Biochemist: The target is the transcriptional repressor NrdR from Escherichia fergusonii.

Target sequence: MHCPFCFAVDTKVIDSRLVGEGSSVRRRRQCLVCNERFTTFEVAELVMPRVVKSNDVREPFNEEKLRSGMLRALEKRPVSSDDVEMAISHIKSQLRATGEREVPSKMIGNLVMEQLKKLDKVAYIRFASVYRSFEDIKEFGEEIARLED

Starting minibinder: SDAYLRALFLLFFNIVAEQVDSMSPKSRRKMERLLRKGYRGLREGAPIKDLEKLFRKAERVEKKAFKKYMNPDADDD

Folding the sequences together gives this model.
């Protein structure tokens, strides 16, 4: 890390501590050139990536749109609201884990289908029929085959 | 096989039938008519080509009814 005072290329860590109940690392640093001391905080970046649609338009990640789509697919299905929220949290974690500032909307669709497959097979098929569009009954049959063990 | 395809049509119509209550009145009426034709066609041994035509119409109605919610590419309203 560069020195913020003299802009020397390198500084040394002289102390590190976990703070904020483990959510941050506080470090004391000293410049090897000017000997100035300063403190840095290391925190996880929890920023959701933006969504790139197939028409190249960028949108913020919309959790409520995600939730609405899943709940529509799960209508009248025996899946608890707690399980739906856990699936949404998992999708958000996977998106953050990419480290990308932008993700294609296709990736979000695929992540939703993976979660629905675990939650309820009928909801998976409902979502797939809208998201992928089946050209004929054979394509529908292929999707059904993906659900069978 | 012909029997396998007919089973797939039946399964699809059954899945879509559970969704009609979530559709607009106009889409619901159109889907209900398509489902009646689909079930009758299956019962009466209609040609696969005719069942395929009903399948495509029903899939288009379903897609139009739920595109806003189940397509990440769809615009927010």

Structural biologist: All structures and binding effects discussed here are computed predictions, not experimental measurements.

Biochemist: The first variant is D21→E/P72→Q. What do those binder residues touch, and what happens?

Structural biologist: D21 forms a salt bridge with target K76. P72, in the binder's tail, rests against target S105, G109 and Y131, and its backbone hydrogen-bonds to K65. The pair is predicted to diminish binding greatly, leaving no reliable pose. Losing proline's rigidity may unsettle the tail, but either mutation could be responsible.

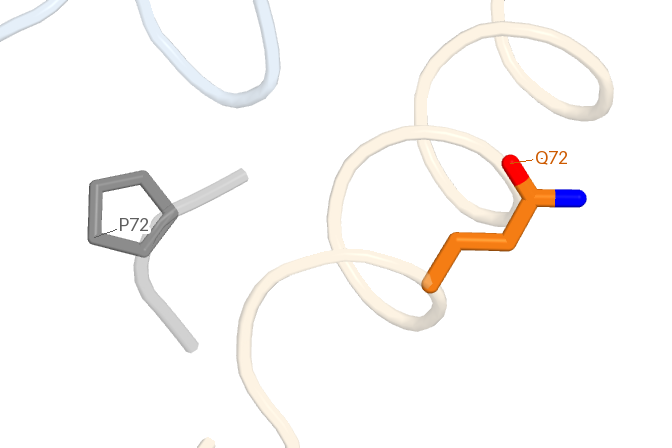
P72→Q is shown with the old binder laid onto the new pose, the old side chain gray and the new orange; target residues, blue in other close-ups, are too distant to draw. In every panel, a dashed line is a polar contact in that particular model; the description keeps to bonds found in a majority of the models.

Biochemist: What about Q19→D/A74→R?

Structural biologist: Q19 lies against target R126, while the backbone of A74 hydrogen-bonds to target K53 and K65. This variant is predicted to diminish binding. D19 gains a salt bridge to R126 and R74 reaches target S68, but the K53 bond goes, as does binder E18's bridge to R126. The new interactions may simply displace better ones.

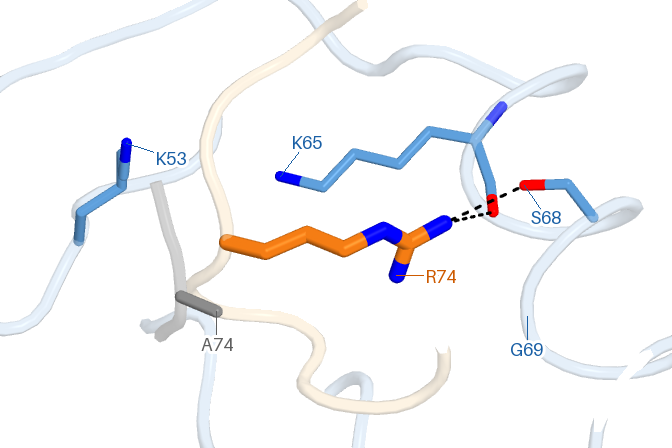
A74→R is shown with target K53, K65, S68 and G69.

Biochemist: And S22→K alone?

Structural biologist: S22, on helix 1, hydrogen-bonds to target E75. Lysine is predicted to diminish binding sharply, and the binder cannot be placed with confidence. A positive charge near a glutamate sounds attractive, but target R72 and K76 are also close, so repulsion or crowding is plausible.

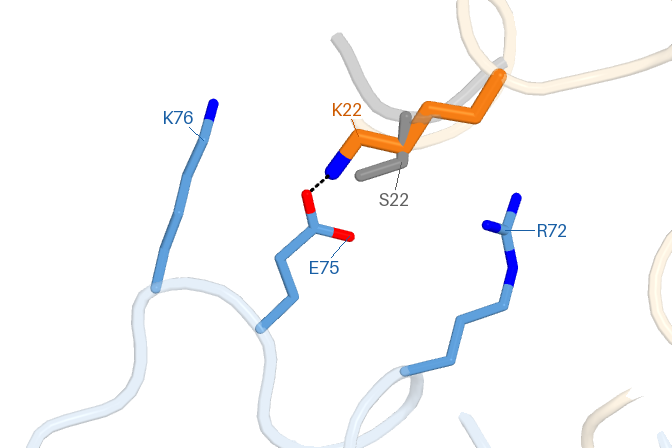
S22→K appears beside target R72, E75 and K76.

Biochemist: How does E18→G/E52→M fare?

Structural biologist: E18 bridges to target R77 and R126. E52, on helix 3, touches target I137, bonds to its backbone and sits against the like-charged D136. Together the mutations are predicted to diminish binding severely, with no dependable pose. Glycine removes the salt bridges and tends to destabilize helices, though its effect cannot be separated from methionine's.

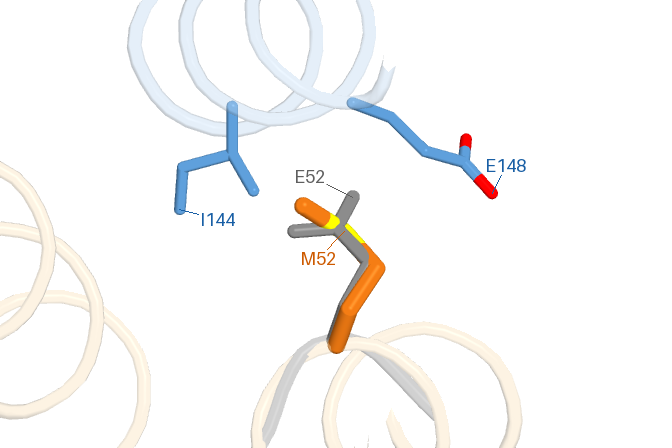
E52→M is shown with target I144 and E148, the old binder laid onto the new pose.

Biochemist: What does L11→I do?

Structural biologist: L11, on helix 1, contacts target F140 and I144. Binding is predicted to stay about the same. Isoleucine keeps F140 but loses I144, suggesting some tolerance in hydrophobic shape. The starting design remains the incumbent, the best so far, on which each variant is built.

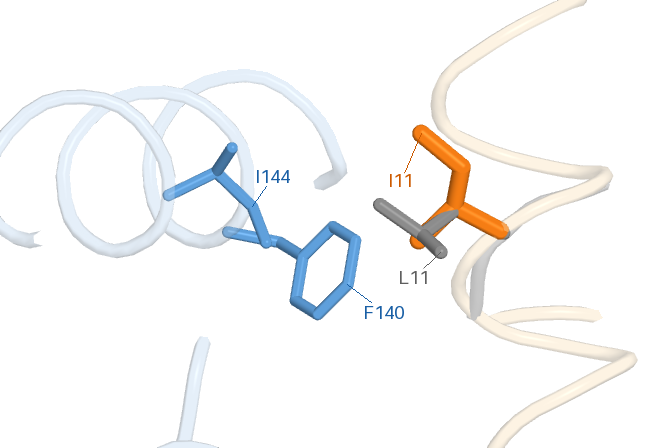
L11→I appears with target F140 and I144.

Biochemist: And next door, F12→W?

Structural biologist: F12 also leans on target F140. The prediction is essentially unchanged binding. Tryptophan keeps that contact and hydrogen-bonds to target S129, but binder F55 loses F140 and binder E18 loses target R77. Gains and losses may cancel.

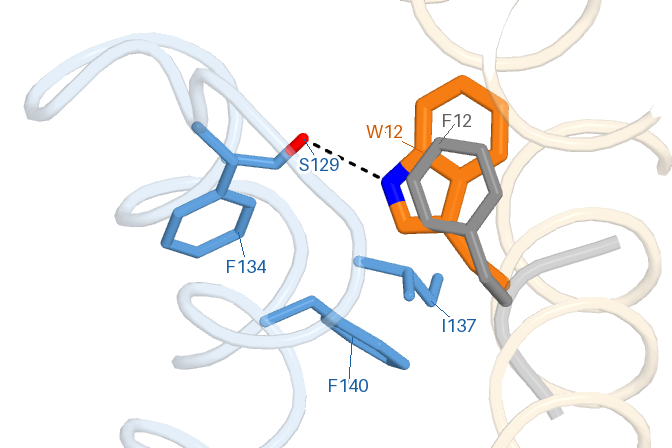
F12→W is shown among target S129, F134, I137 and F140.

Biochemist: What comes of M70→I/D76→S?

Structural biologist: M70, on helix 3, nestles among target R72, A73, F127 and V130. In the tail, D76 bonds to target N62 and bridges to K65, near the target's like-charged E59. Little change in binding is predicted. I70 retains only F127 and V130, while S76 bonds to target S54. Relief of charge repulsion might offset the lost contacts.

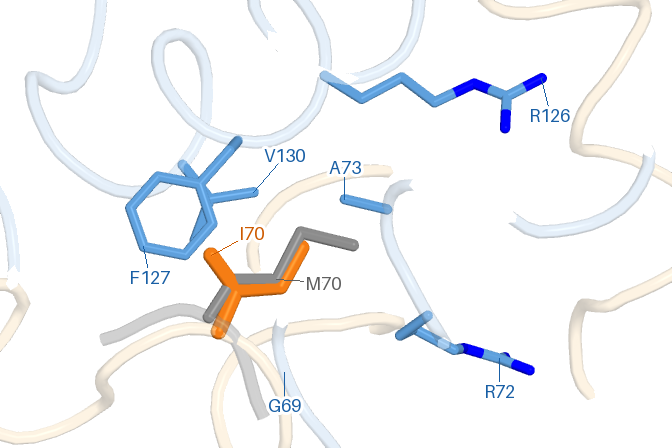
M70→I is shown with target residues including R72, A73, F127 and V130.

Biochemist: How about F12→M/E59→L?

Structural biologist: F12 has its contact with target F140, while the binder's E59 only grazes target S129, S133 and F134. Predicted binding holds level. M12 reaches target I125, I137 and F140, and L59 meets F134, E135 and F140. However, binder L8 and L11 lose F140, so packing seems merely redistributed.

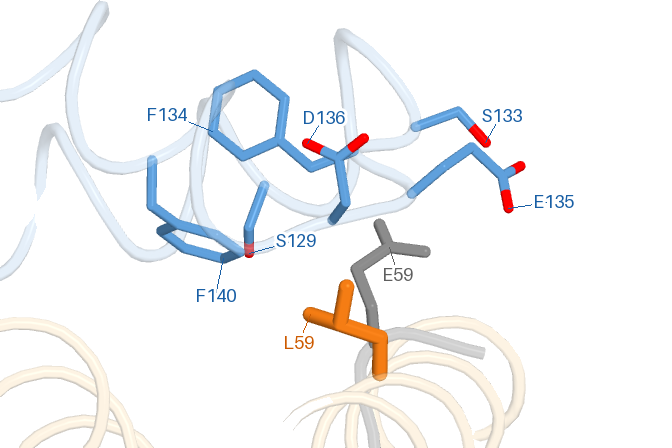
E59→L appears with target S129, S133, F134, E135, D136 and F140.

Biochemist: And F12→M/E62→H?

Structural biologist: Besides F12 against target F140, this changes E62 on helix 3, which bonds to target S129 and touches V130. The pair is predicted to leave binding much as it is. M12 keeps F140, and H62 keeps the S129 bond while lying against target R126 instead of V130, apparently an even trade.

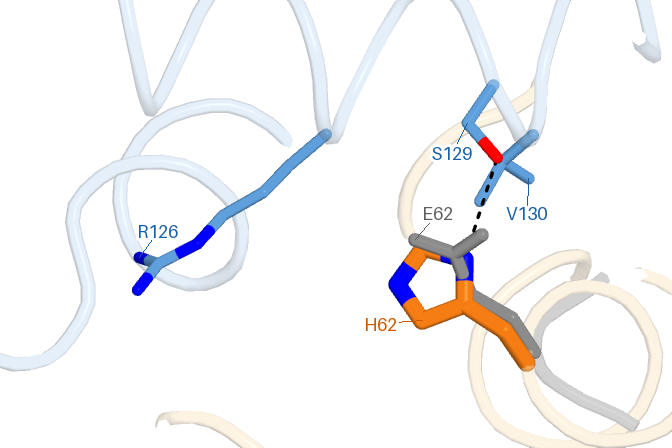
E62→H is shown beside target R126, S129 and V130.

Biochemist: What happens with F9→I/F12→W?

Structural biologist: On helix 1, F9 touches target I137 and F12 touches F140. No appreciable shift in binding is predicted. Both contacts survive and W12 adds target I125 and S129, although binder E52 loses its bond to the I137 backbone. This patch seems to accept various hydrophobic side chains.

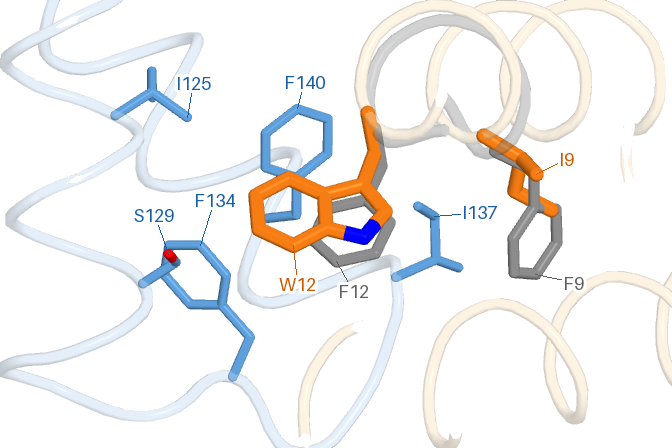
F9→I/F12→W appears with target I125, S129, F134, I137 and F140.

Biochemist: And F9→M/K63→W?

Structural biologist: F9 rests on target I137, and K63, on helix 3, touches and hydrogen-bonds to target S133. These mutations are predicted to diminish binding. M9 keeps I137, whereas W63 gives up S133 for target V130, and binder E52 and F55 lose contacts too. A bulky ring may suit this polar spot poorly, but neither mutation is tried alone.

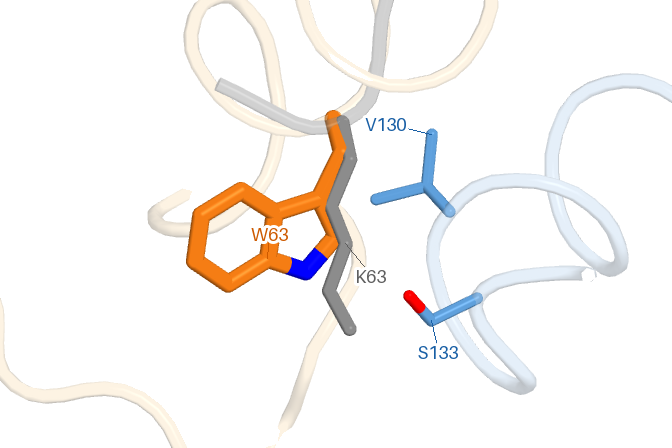
K63→W is shown with target V130 and S133.

Biochemist: What about E52→Y/R56→H?

Structural biologist: E52 sits against target D136 and I137, bonding to the latter's backbone, and R56 just brushes target E135. The variant is predicted to diminish binding greatly. There is no trustworthy pose, so contacts cannot explain why. The starting design is still the incumbent.

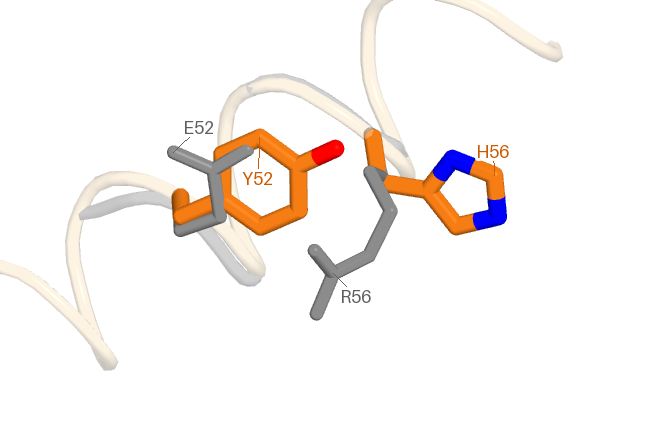
E52→Y/R56→H is shown with the old binder laid onto the new pose and no target residue near enough to draw.

Biochemist: How does F12→M/E62→Y compare?

Structural biologist: Again, F12 contacts target F140, and E62 engages target S129 and V130. This pair is predicted to boost binding and becomes the incumbent. M12 keeps F140, Y62 spreads across target R126, S129 and V130, and binder E18 and Q19 gain hydrogen bonds. Only position 62 differs from the F12→M/E62→H variant, so tyrosine outperforms histidine here, probably because its larger ring covers both the arginine and the valine. Whether M12 helps is unresolved.

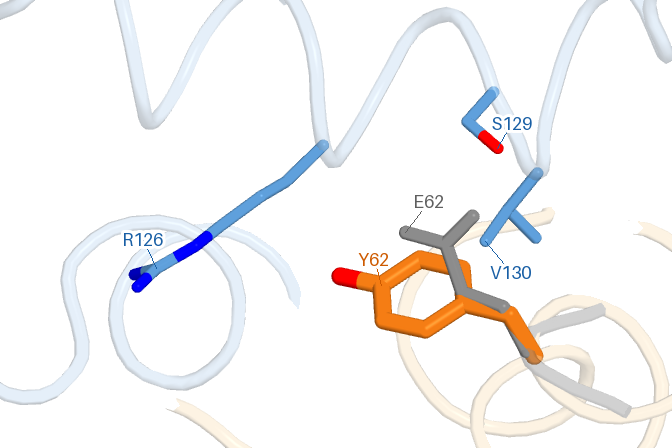
E62→Y appears with target R126, S129 and V130.

Biochemist: On that background, what does L5→E/E59→N do?

Structural biologist: L5 scarcely reaches target I137. In the incumbent, binder E59 touches target S129 and hydrogen-bonds to it and to the F134 backbone. The mutations are predicted to boost binding, and both carry forward. E5 stays peripheral, N59 keeps only the F134 bond, and binder K63 now meets S129. Those contacts do not readily explain the gain.

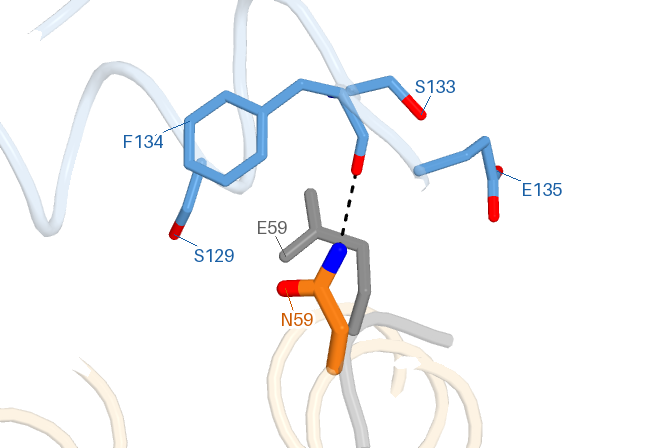
E59→N is shown among target S129, S133, F134 and E135.

Biochemist: And Y69→D?

Structural biologist: Y69, late in helix 3, lies against target R72 and hydrogen-bonds to it. Aspartate is predicted to boost binding slightly, so it joins the incumbent. D69 stays against R72, forms a salt bridge with it and adds a backbone-to-backbone bond with target G69. Charge pairing is the likely benefit.

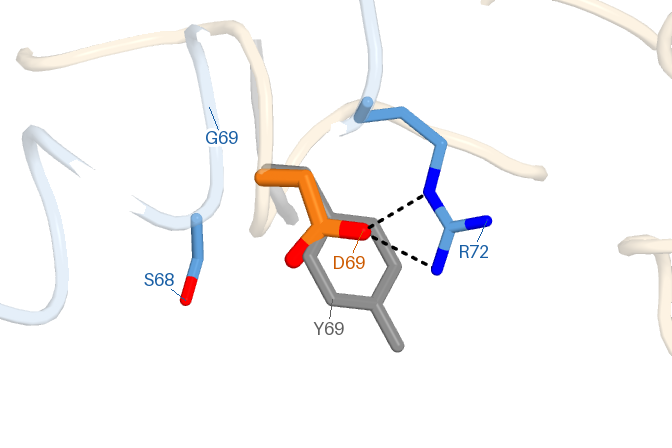
Y69→D appears beside target S68, G69 and R72.

Biochemist: What about K63→M/D69→E?

Structural biologist: K63 now contacts target S129, V130 and S133, bonds to S133 and bridges to E135, while D69 holds target R72 and G69. Predicted binding is about the same, so the incumbent stays. M63 retains packing without the polar bonds, and E69 keeps the R72 bridge. Binder R56 takes over the bridge to E135, which may compensate.

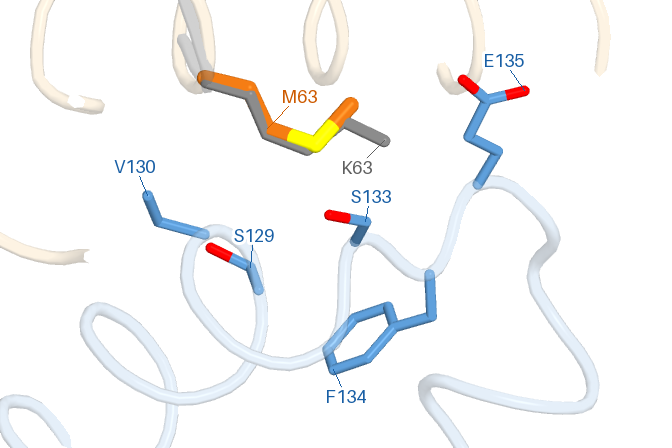
K63→M is shown with target S129, V130, S133, F134 and E135.

Biochemist: Which design is best overall?

Structural biologist: The one carrying L5→E/F12→M/E59→N/E62→Y/Y69→D. Together these are predicted to boost binding greatly over the start, with a confidently modelled interface.

Its sequence is: SDAYERALFLLMFNIVAEQVDSMSPKSRRKMERLLRKGYRGLREGAPIKDLEKLFRKANRVYKKAFKKDMNPDADDD

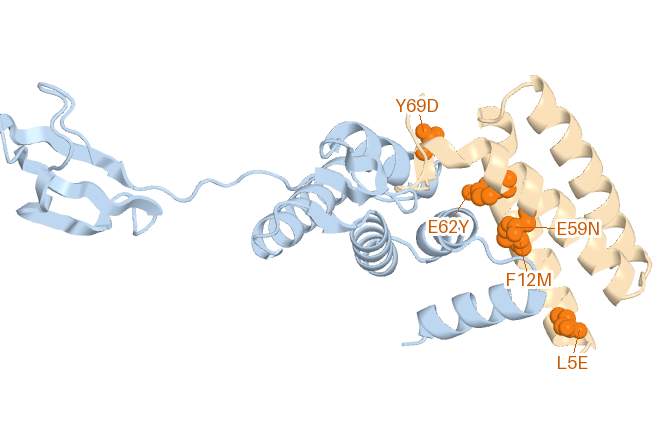
The whole final complex shows the target in pale blue and the binder in pale orange, with side chains that differ from the start as orange spheres.

Biochemist: So what does this target want from a binder?

Structural biologist: The predictions favor hydrophobic side chains at binder positions 8, 9, 11, 12 and 55, covering the target patch around I137, F140 and I144. Swaps among them at 9, 11 and 12 mostly change little. Binder I15 extends that surface to target V122 and I125, M70 covers target F127 and V130, and tyrosine is the favored choice at 62, over target R126 and V130.

Around this core, they favor matched polar groups: acids at binder 18 and 69 for target R77, R126 and R72, and neutral Q19 and S22 for target E75. Binder N59 bonds to the target backbone, and position 63 appears to suit a flexible chain such as lysine or methionine. The binder's tail lays P72 against target Y131 and offers acids to target K53 and K65.

The clearest thing to avoid is lysine at binder 22. The predictions also discourage tryptophan at 63 and replacing binder E18, Q19, D21, E52, R56, P72 or A74, though those warnings come from paired mutations and cannot be pinned on any one residue.